Substitutions at a nanobody interface with the putative peroxiredoxin Bcp

The surface that the nanobody covers on its target, the bacterial putative peroxiredoxin Bcp, combines an acidic turn, a patch of hydrophobic side chains and a loop with exposed backbone groups. None of these binders has been made or assayed, so all structures and binding effects are predictions.

Target sequence: MLKPNDKAPDFALPNDDGAEISLKDFGRKTLIVYFYPKDNTPGCTLEASDFSALLDEFIKKNAVVIGISPDSPKSHQNFIQKHNLKHILLSDPDKKVASLYGAFGKKMMYGKEVMGIIRSTFVIQNGIILHAFYNVRAKAHAQFILDLL

Starting nanobody: QVQLVETGGGLVQTGGSLRLSCKASGRTDGINAMGWFRQAPGKERDFVAKIYWSSGKTTYADSVKGRFTISRDNASNMVYLLMNNLKPEDTAVYYCAAIDLGFGSRFTLDDIDYWGQGTQVTVSS

In silico complex, binder last:
């Protein structure tokens, strides 16, 4: 699991248009990178909608929001259109970036142990982890992150 | 702040070609994508083409695919629109547009952070 002052794992992943977006593209901006299991599920939709609704407030604080899931770019296009999402969504189909962040592993789902994406959020600045949150609950999470900035 | 200035518009006959240029100046290090919209008389501004600044990936409106080519020159902060096989329906004011790095892939009128003043393209029959 990542801790404050750890180096943020690198990534280069396609957005919904298939354009590659990399950690290094953001310069000195603060990155809010969150991992979520799957497009169009209730918790993931709440989380994404809340981040998108607050996006202007994040930008005022020199921050950008990036959501990462295993869904395809096409799935992200549909998710963005259906919910009028404004922030960046990146596809990690092999869960490789999620694994590097510790955001893929054993989790409890309906009383069963399964392997999956662990809902998590990382605040990154100059390639360094400032905050790392694992096993995040979607409700009020985006506002909680905004308040840290 | 970013300023966008278009050049290259003019009058051309059907089947002809024009190359539009857009110079970006100011704080250009935060640009995610740049592109072009056009506004025909009595119409709303419509998407034409965009190019992502870092990756160079391009997207086109269906009505211009195969005829128009968007490109960029990072060293000069220029974006170009090469318009071939022009038709009378391509007549419009063409606007350069840019979005900030913090926004996603949407390139709609509501998403655009910076606009140029526009350049007229007139295609005569």
């Amino acid at each position: 699991m990542l801790k404050p002052n750890d180096k943020a794992p690198d990534f280069a992943l396609p957005n919904d248009d298939g354009a590659e977006i990399s950690l290094k593209d953001f310069g000195r901006k603060t990155l809010i990178v969150y991992f979520y299991p799957k497009d169009n599920t209730p918790g993931c939709t709440l989380e994404a909608s809340d981040f998108s609704a607050l996006l202007d407030e994040f930008i005022k604080k020199n921050a950008v929001v990036i959501g990462i899931s295993p869904d395809s770019p096409k799935s992200h296009q549909n998710f963005i259109q259906k919910h009028n999402l404004k922030h960046i969504l990146l596809s990690d189909p092999d869960k490789k970036v999620a694994s590097l962040y510790g955001a893929f592993g054993k989790k409890m789902m309906y009383g069963k142990e399964v392997m999956g994406i662990i809902r998590s959020t990382f605040v990154i600045q100059n390639g360094i982890i400032l905050h790392a949150f694992y096993n995040v609950r979607a409700k009020a999470h985006a506002q909680f992150i905004l308040d840290l900035l | 702040q970013v300023q966008l200035v278009e050049t290259g518009g003019g009058l051309v006959q059907t089947g002809g070609s024009l190359r539009l240029s857009c110079k970006a100046s100011g704080r250009t290090d935060g640009i995610n994508a740049m592109g072009w919209f056009r506004q025909a008389p009595g119409k709303e501004r419509d998407f034409v083409a965009k190019i992502y600044w870092s990756s160079g990936k391009t997207t086109y409106a269906d009505s211009v695919k195969g005829r128009f080519t968007i490109s960029r020159d990072n060293a000069s902060n220029m974006v170009y629109l090469l318009m071939n096989n022009l038709k009378p329906e391509d007549t419009a004011v063409y606007y350069c547009a840019a979005i900030d790095l913090g926004f996603g892939s949407r390139f709609t009128l509501d998403d655009i952070d910076y606009w140029g003043q526009g350049t007229q393209v007139t295609v005569s029959s």

Numbering is sequential along each chain and follows no antibody scheme. The nanobody's CDR2 lies against the target's turn, N15 to E20, where binder K50 forms a salt bridge with D17. CDR3 reaches the hydrophobic patch, which includes target F26, L55 and I59, and the loop from N84 to H87. Each step makes substitutions in the best nanobody so far, called the template, and is judged against it.

1. Together, K57A, G104D and R106Q appear to impair predicted binding severely. In the template, K57 of CDR2 rests against target G18 and A19, while in CDR3 G104 shares a backbone hydrogen bond with target K86, and R106 contacts target I80 and N84. The variant has no reliable pose, and the three effects cannot be separated.

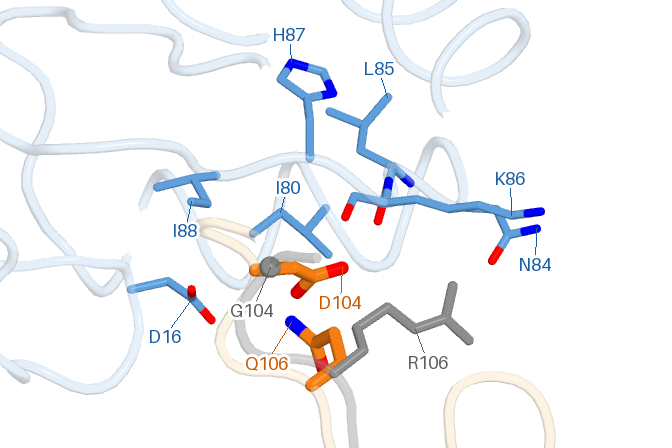
G104D and R106Q, overlaid on the template's pose near target D16, I80, N84 and K86, with old side chains gray, new ones orange and target residues blue. Each close-up shows one of several predicted models, with close polar atoms joined by dashes; the text follows the consensus of the predictions, so the two can differ.

2. The combined L101S, F103N and R106T change greatly hurts modelled binding. In CDR3, L101 lies against target F26 and K29, and F103 against target L55 and I59. Smaller polar residues would cover these surfaces poorly, but R106 is lost too, and the model finds no dependable placement.

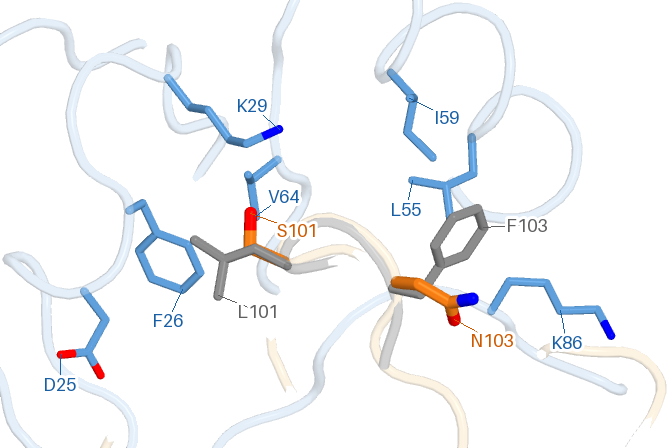
L101S and F103N near target F26, K29, L55 and I59.

3. Upon Y52H, L101R and F103Q, the complex is predicted to form less readily. Y52 of CDR2 hydrogen-bonds to target N15 and D17 and leans on D17 and A19, a reach that histidine may not match. Both hydrophobic CDR3 anchors also become polar. The pose is too uncertain to identify new contacts.

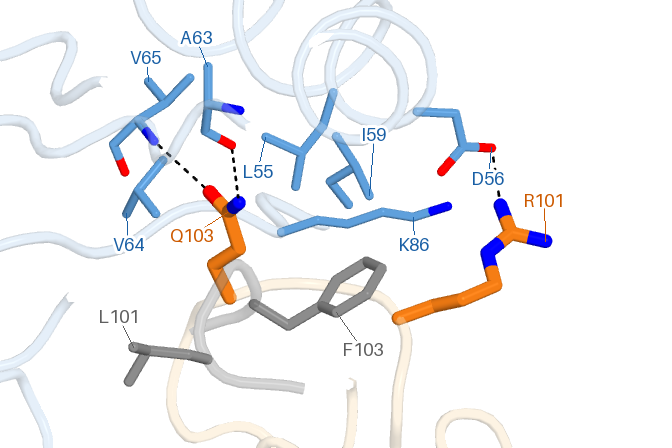
F103Q and L101R near target L55, D56, I59 and V64.

4. After L101F, S105F and R106Q, computed affinity is much reduced, and the pose is unresolved. Position 101 stays hydrophobic, but phenylalanine at 105 lacks the hydroxyl that can bond to target D16. Glutamine also removes the charge and some of the length of R106.

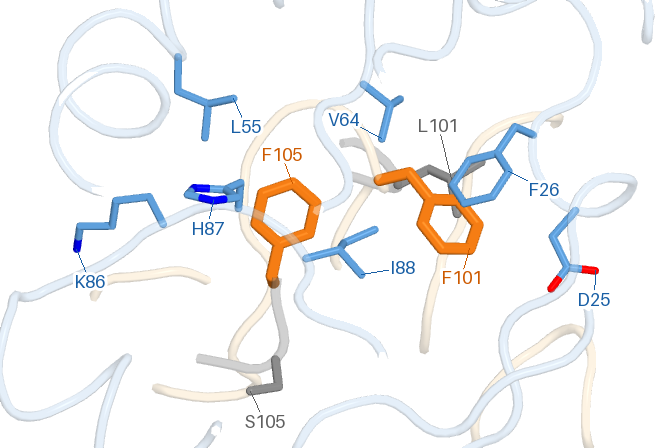
L101F and S105F near target F26, L55, K86 and H87.

5. R106F alone appears to impair predicted binding severely, leaving no credible pose. Arginine lies along target I80 and hydrogen-bonds to N84, whereas a phenyl ring could supply only nonpolar contact. This suggests that the site needs a flexible chain with a polar tip, and losing R106 may also contribute to steps 1, 2 and 4.

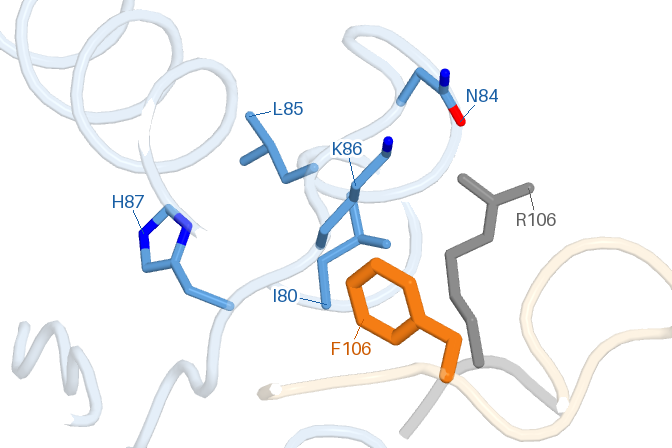
R106F, overlaid on the template's pose near target I80, N84 and K86.

6. The Y52F, S55T and F103L change greatly hurts modelled binding, conservative though each substitution is. Position 52 loses its hydrogen-bonding hydroxyl, and position 103 loses the ring that meets target L55 and I59. Binder S55, in CDR2, only grazes target A19 and E20. Without a trustworthy pose, the cause remains open.

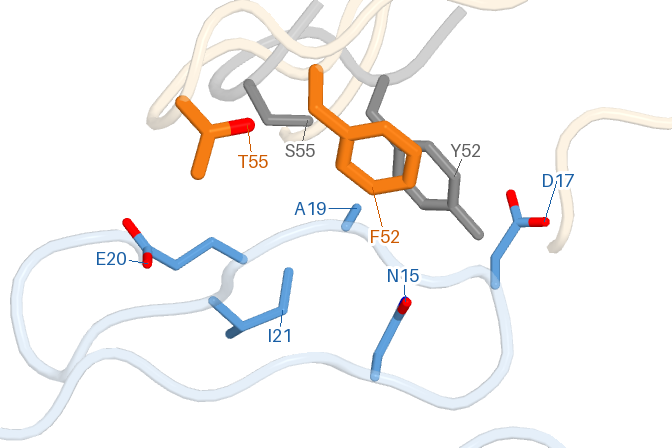
Y52F and S55T near target N15, D17, A19 and E20.

7. Upon G102R, the complex is predicted to form far less readily, with no settled orientation. This CDR3 glycine makes only glancing contact with target L55, I59 and V64. Arginine may bring unwelcome bulk and charge to that hydrophobic surface, or restrict a backbone conformation that glycine permits.

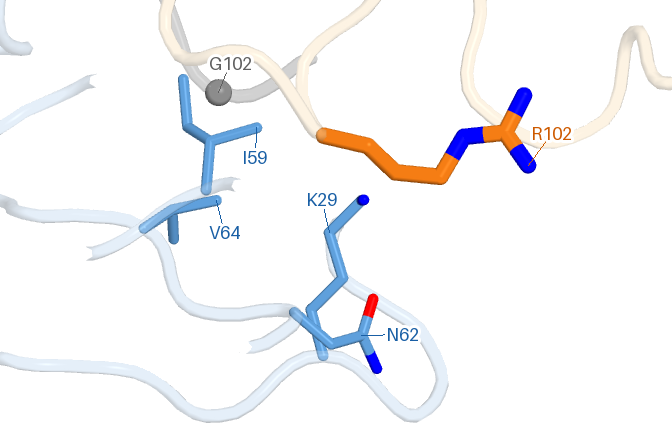
G102R, overlaid on the template's pose near target K29, I59 and V64.

8. After S55P and G104R, computed affinity is reduced. Proline constrains CDR2 near target A19 and E20, while arginine adds a long side chain where the binder's backbone meets target K86. No convincing pose emerges to distinguish their effects.

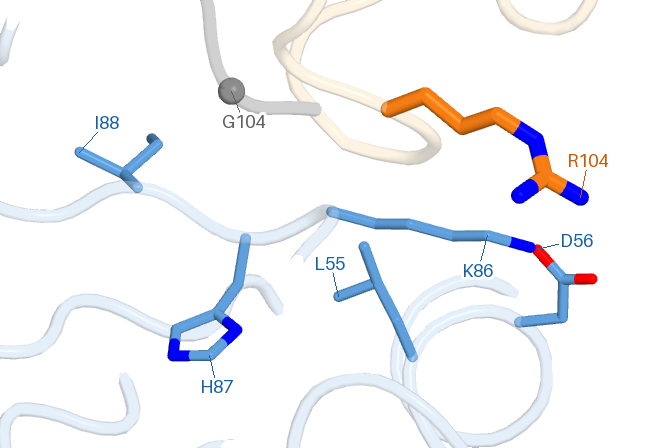
G104R, overlaid on the template's pose near target L55, D56 and K86.

9. G104R alone appears to have essentially no effect on predicted binding. The arginine forms a salt bridge with target D56, and the backbone bond to K86 passes to binder S105. Binder L101 and F103 gain contacts with target D25 and K29, respectively, but F103 leaves L55 and S105 releases D16. These changes seem to cancel, so the template is kept, and S55P becomes the likelier cause of the loss in step 8.

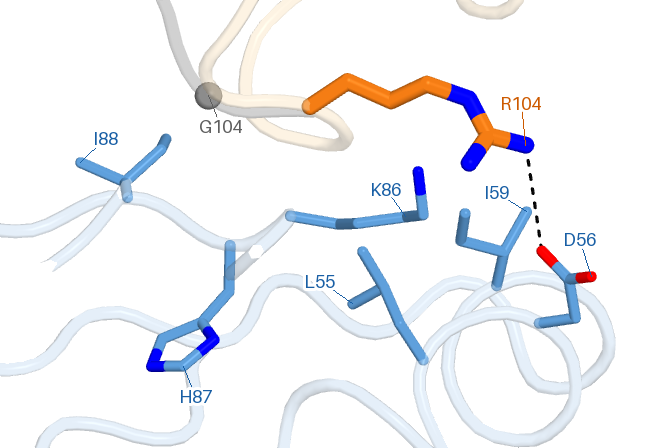
G104R near target L55, D56, I59 and K86.

10. The F103Y change greatly helps modelled binding and gives a new template. The ring, now bearing a hydroxyl, stays against target I59 but leaves L55 as the pose shifts. Binder L101 gains target I88, and R106 forms a salt bridge with target D16. Hydrogen bonds from binder Y52, G104 and S105 to target N15, K86 and D16, respectively, are lost. Tyrosine may suit a partly exposed site, but the contacts do not explain so large a gain.

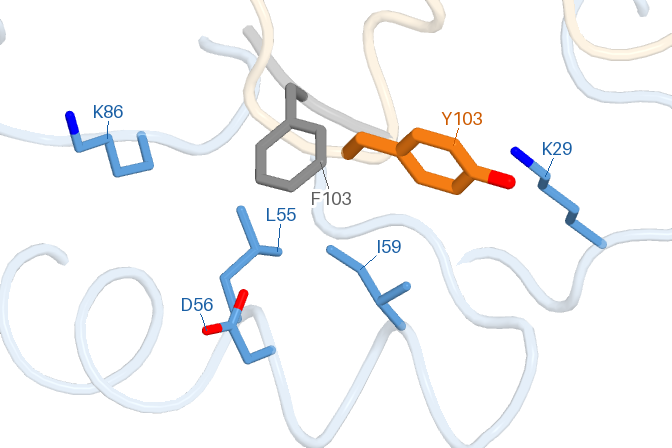
F103Y near target K29, L55, D56 and I59.

11. Upon K57F and I99R, the complex is predicted to form more readily, and both are carried forward. F57 keeps lysine's contacts with target G18 and A19 and adds D17, plausibly because a flat ring fits well over this turn. Position 99, in CDR3, has no stable target contact before or after, though an indirect contribution is possible. The pose shifts again: binder Y52 regains target N15, L101 trades I88 for F26 and K29, and salt bridges from binder D100 and R106 to target K29 and D16 disappear.

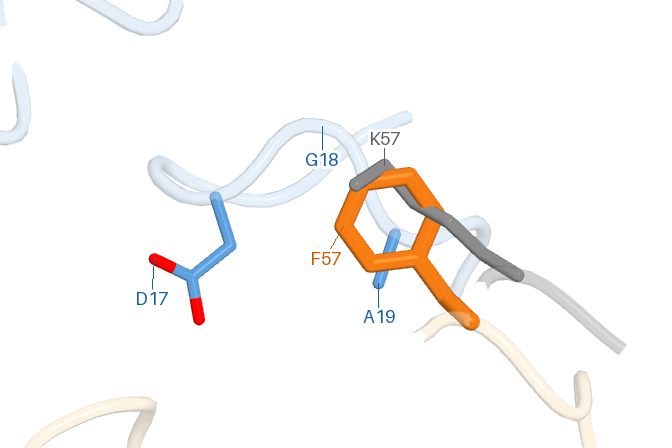
K57F near target D17, G18 and A19.

12. After L101Y and S105N, computed affinity is much reduced, with no reliable placement. In this template L101 meets target F26 and K29, and S105 again bonds to target D16. Both replacements are larger, so either could disturb a close fit.

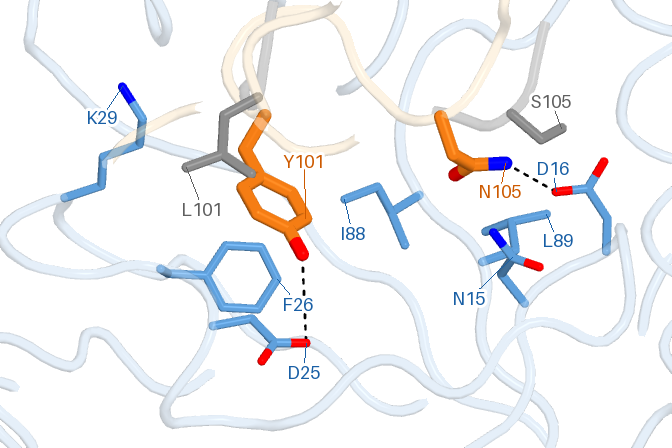
L101Y and S105N near target D16, F26 and K29.

13. G104Y appears to impair predicted binding severely. The tyrosine contacts target L55, I59 and K86 and hydrogen-bonds to D56, but glycine's backbone bond to K86 is gone. The added contacts do not explain the decline. Since arginine was tolerated here in an earlier template, the rigid ring may matter more than size.

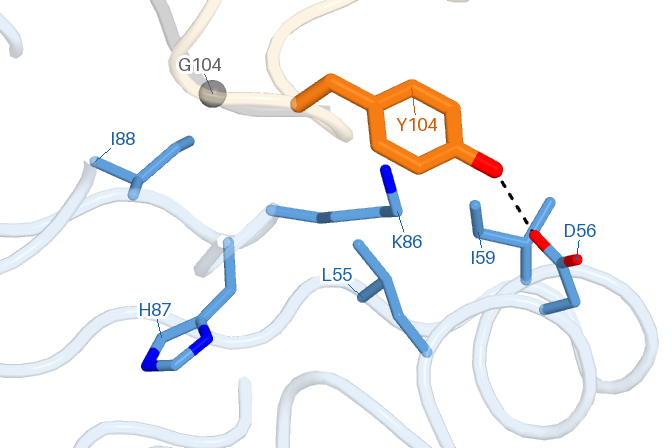
G104Y near target L55, D56, I59 and K86.

14. The S54G, G102R and R106D change greatly hurts modelled binding. In CDR2, glycine loses serine's hydrogen bond to target D25. R102 reaches target K29, I59 and V64 and bonds to the I59 backbone, although this substitution fared poorly alone in step 7. D106 gives up target I80 and N84 and sits near target D16, where like charges probably repel.

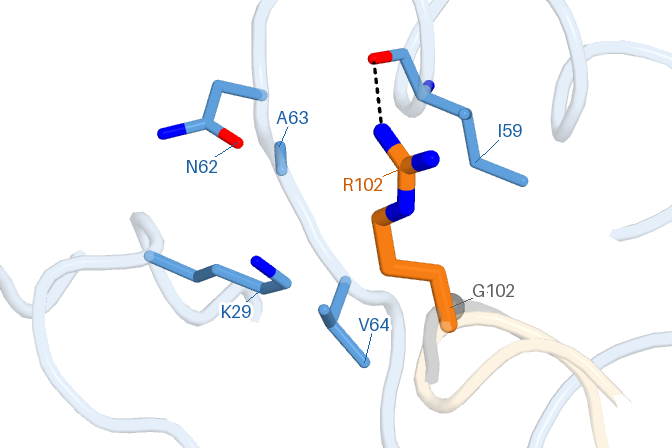
G102R near target K29, I59 and V64.

15. Upon F57I and S105N, the complex is predicted to form far less readily, and its pose is uncertain. Branched isoleucine replaces the flat ring over target D17, G18 and A19, and asparagine replaces the serine bonded to target D16. S105N is shared with step 12, which casts suspicion on it without isolating it.

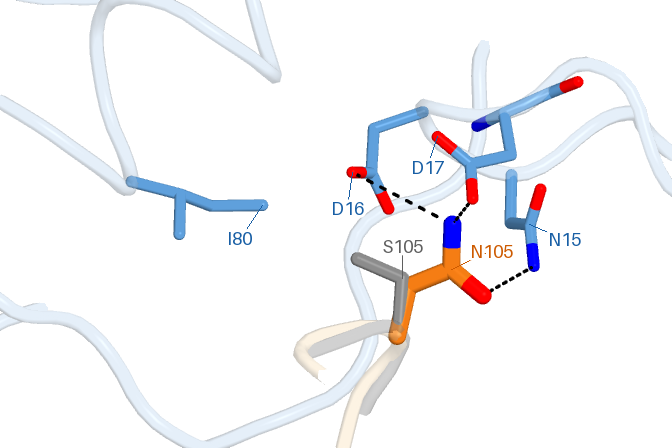
S105N near target N15, D16 and D17.

16. After Y52D, S54G and F57P, computed affinity is much reduced. D52 loses tyrosine's hydrogen bonds and places a negative charge beside target D17. G54 no longer holds target D25, and P57 touches only D17. Repulsion and thinner coverage of the acidic turn probably act together.

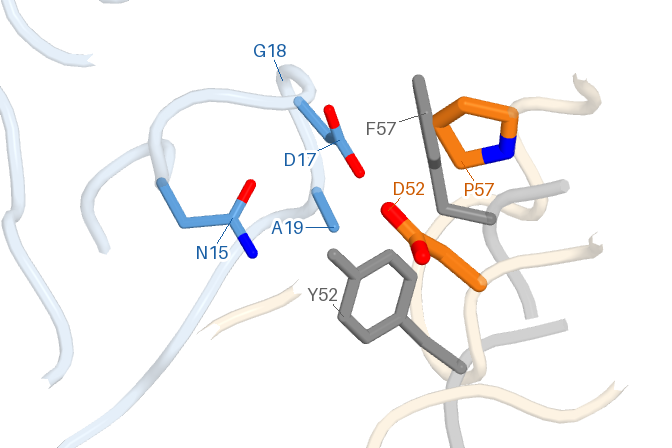
Y52D and F57P near target N15, D17, G18 and A19.

17. Together, G30D, G104N and L109P appear to improve predicted binding, and all are retained. In CDR1, where glycine had no lasting contact, D30 forms a salt bridge with target K29. N104 keeps the backbone bond to target K86, rests against I80, K86 and H87, and hydrogen-bonds to the backbone of L85, K86 and H87. Its compact amide seems well matched to this loop. Binder S105 adds a backbone hydrogen bond to target D16 and contact with D17. Position 109, in CDR3, has no stable target contact either way. No single substitution can be credited.

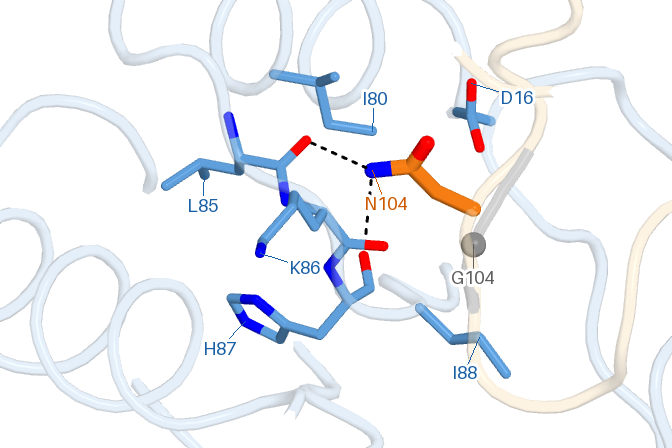
G104N near target I80, L85, K86 and H87.

The best design overall is that of step 17, carrying G30D, K57F, I99R, F103Y, G104N and L109P. Its interface is modelled with confidence, and it is predicted to bind far better than the starting nanobody.

Final nanobody: QVQLVETGGGLVQTGGSLRLSCKASGRTDDINAMGWFRQAPGKERDFVAKIYWSSGFTTYADSVKGRFTISRDNASNMVYLLMNNLKPEDTAVYYCAARDLGYNSRFTPDDIDYWGQGTQVTVSS

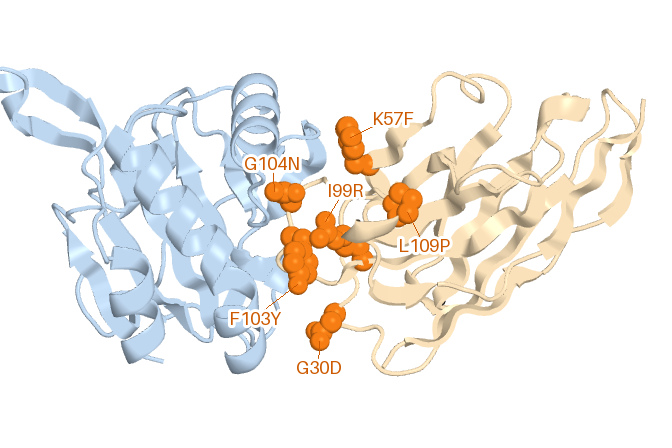
The final complex, with the target pale blue, the binder pale orange and side chains that differ from the start shown as orange spheres.

At the target's acidic turn, the predictions favor a binder with positive charge and hydrogen-bond donors: K50 and Y52 for D17, S105 for D16, and S54 for nearby D25, with a flat ring at 57 over G18 and A19. At the hydrophobic patch they favor leucine at 101, glycine at 102 and tyrosine at 103. Along the target's N84 to H87 loop, they favor arginine at 106 and a small amide at 104, while an acid at binder position 30 complements target K29. Of the retained substitutions, only F103Y is supported in isolation.

The clearest substitutions to avoid are R106F, G102R and G104Y, each predicted to be very costly alone. Evidence from combinations also argues against acids facing target D16 or D17, polar replacements for L101, loss of the ring at 103, larger residues at 105 and proline at 55 or 57.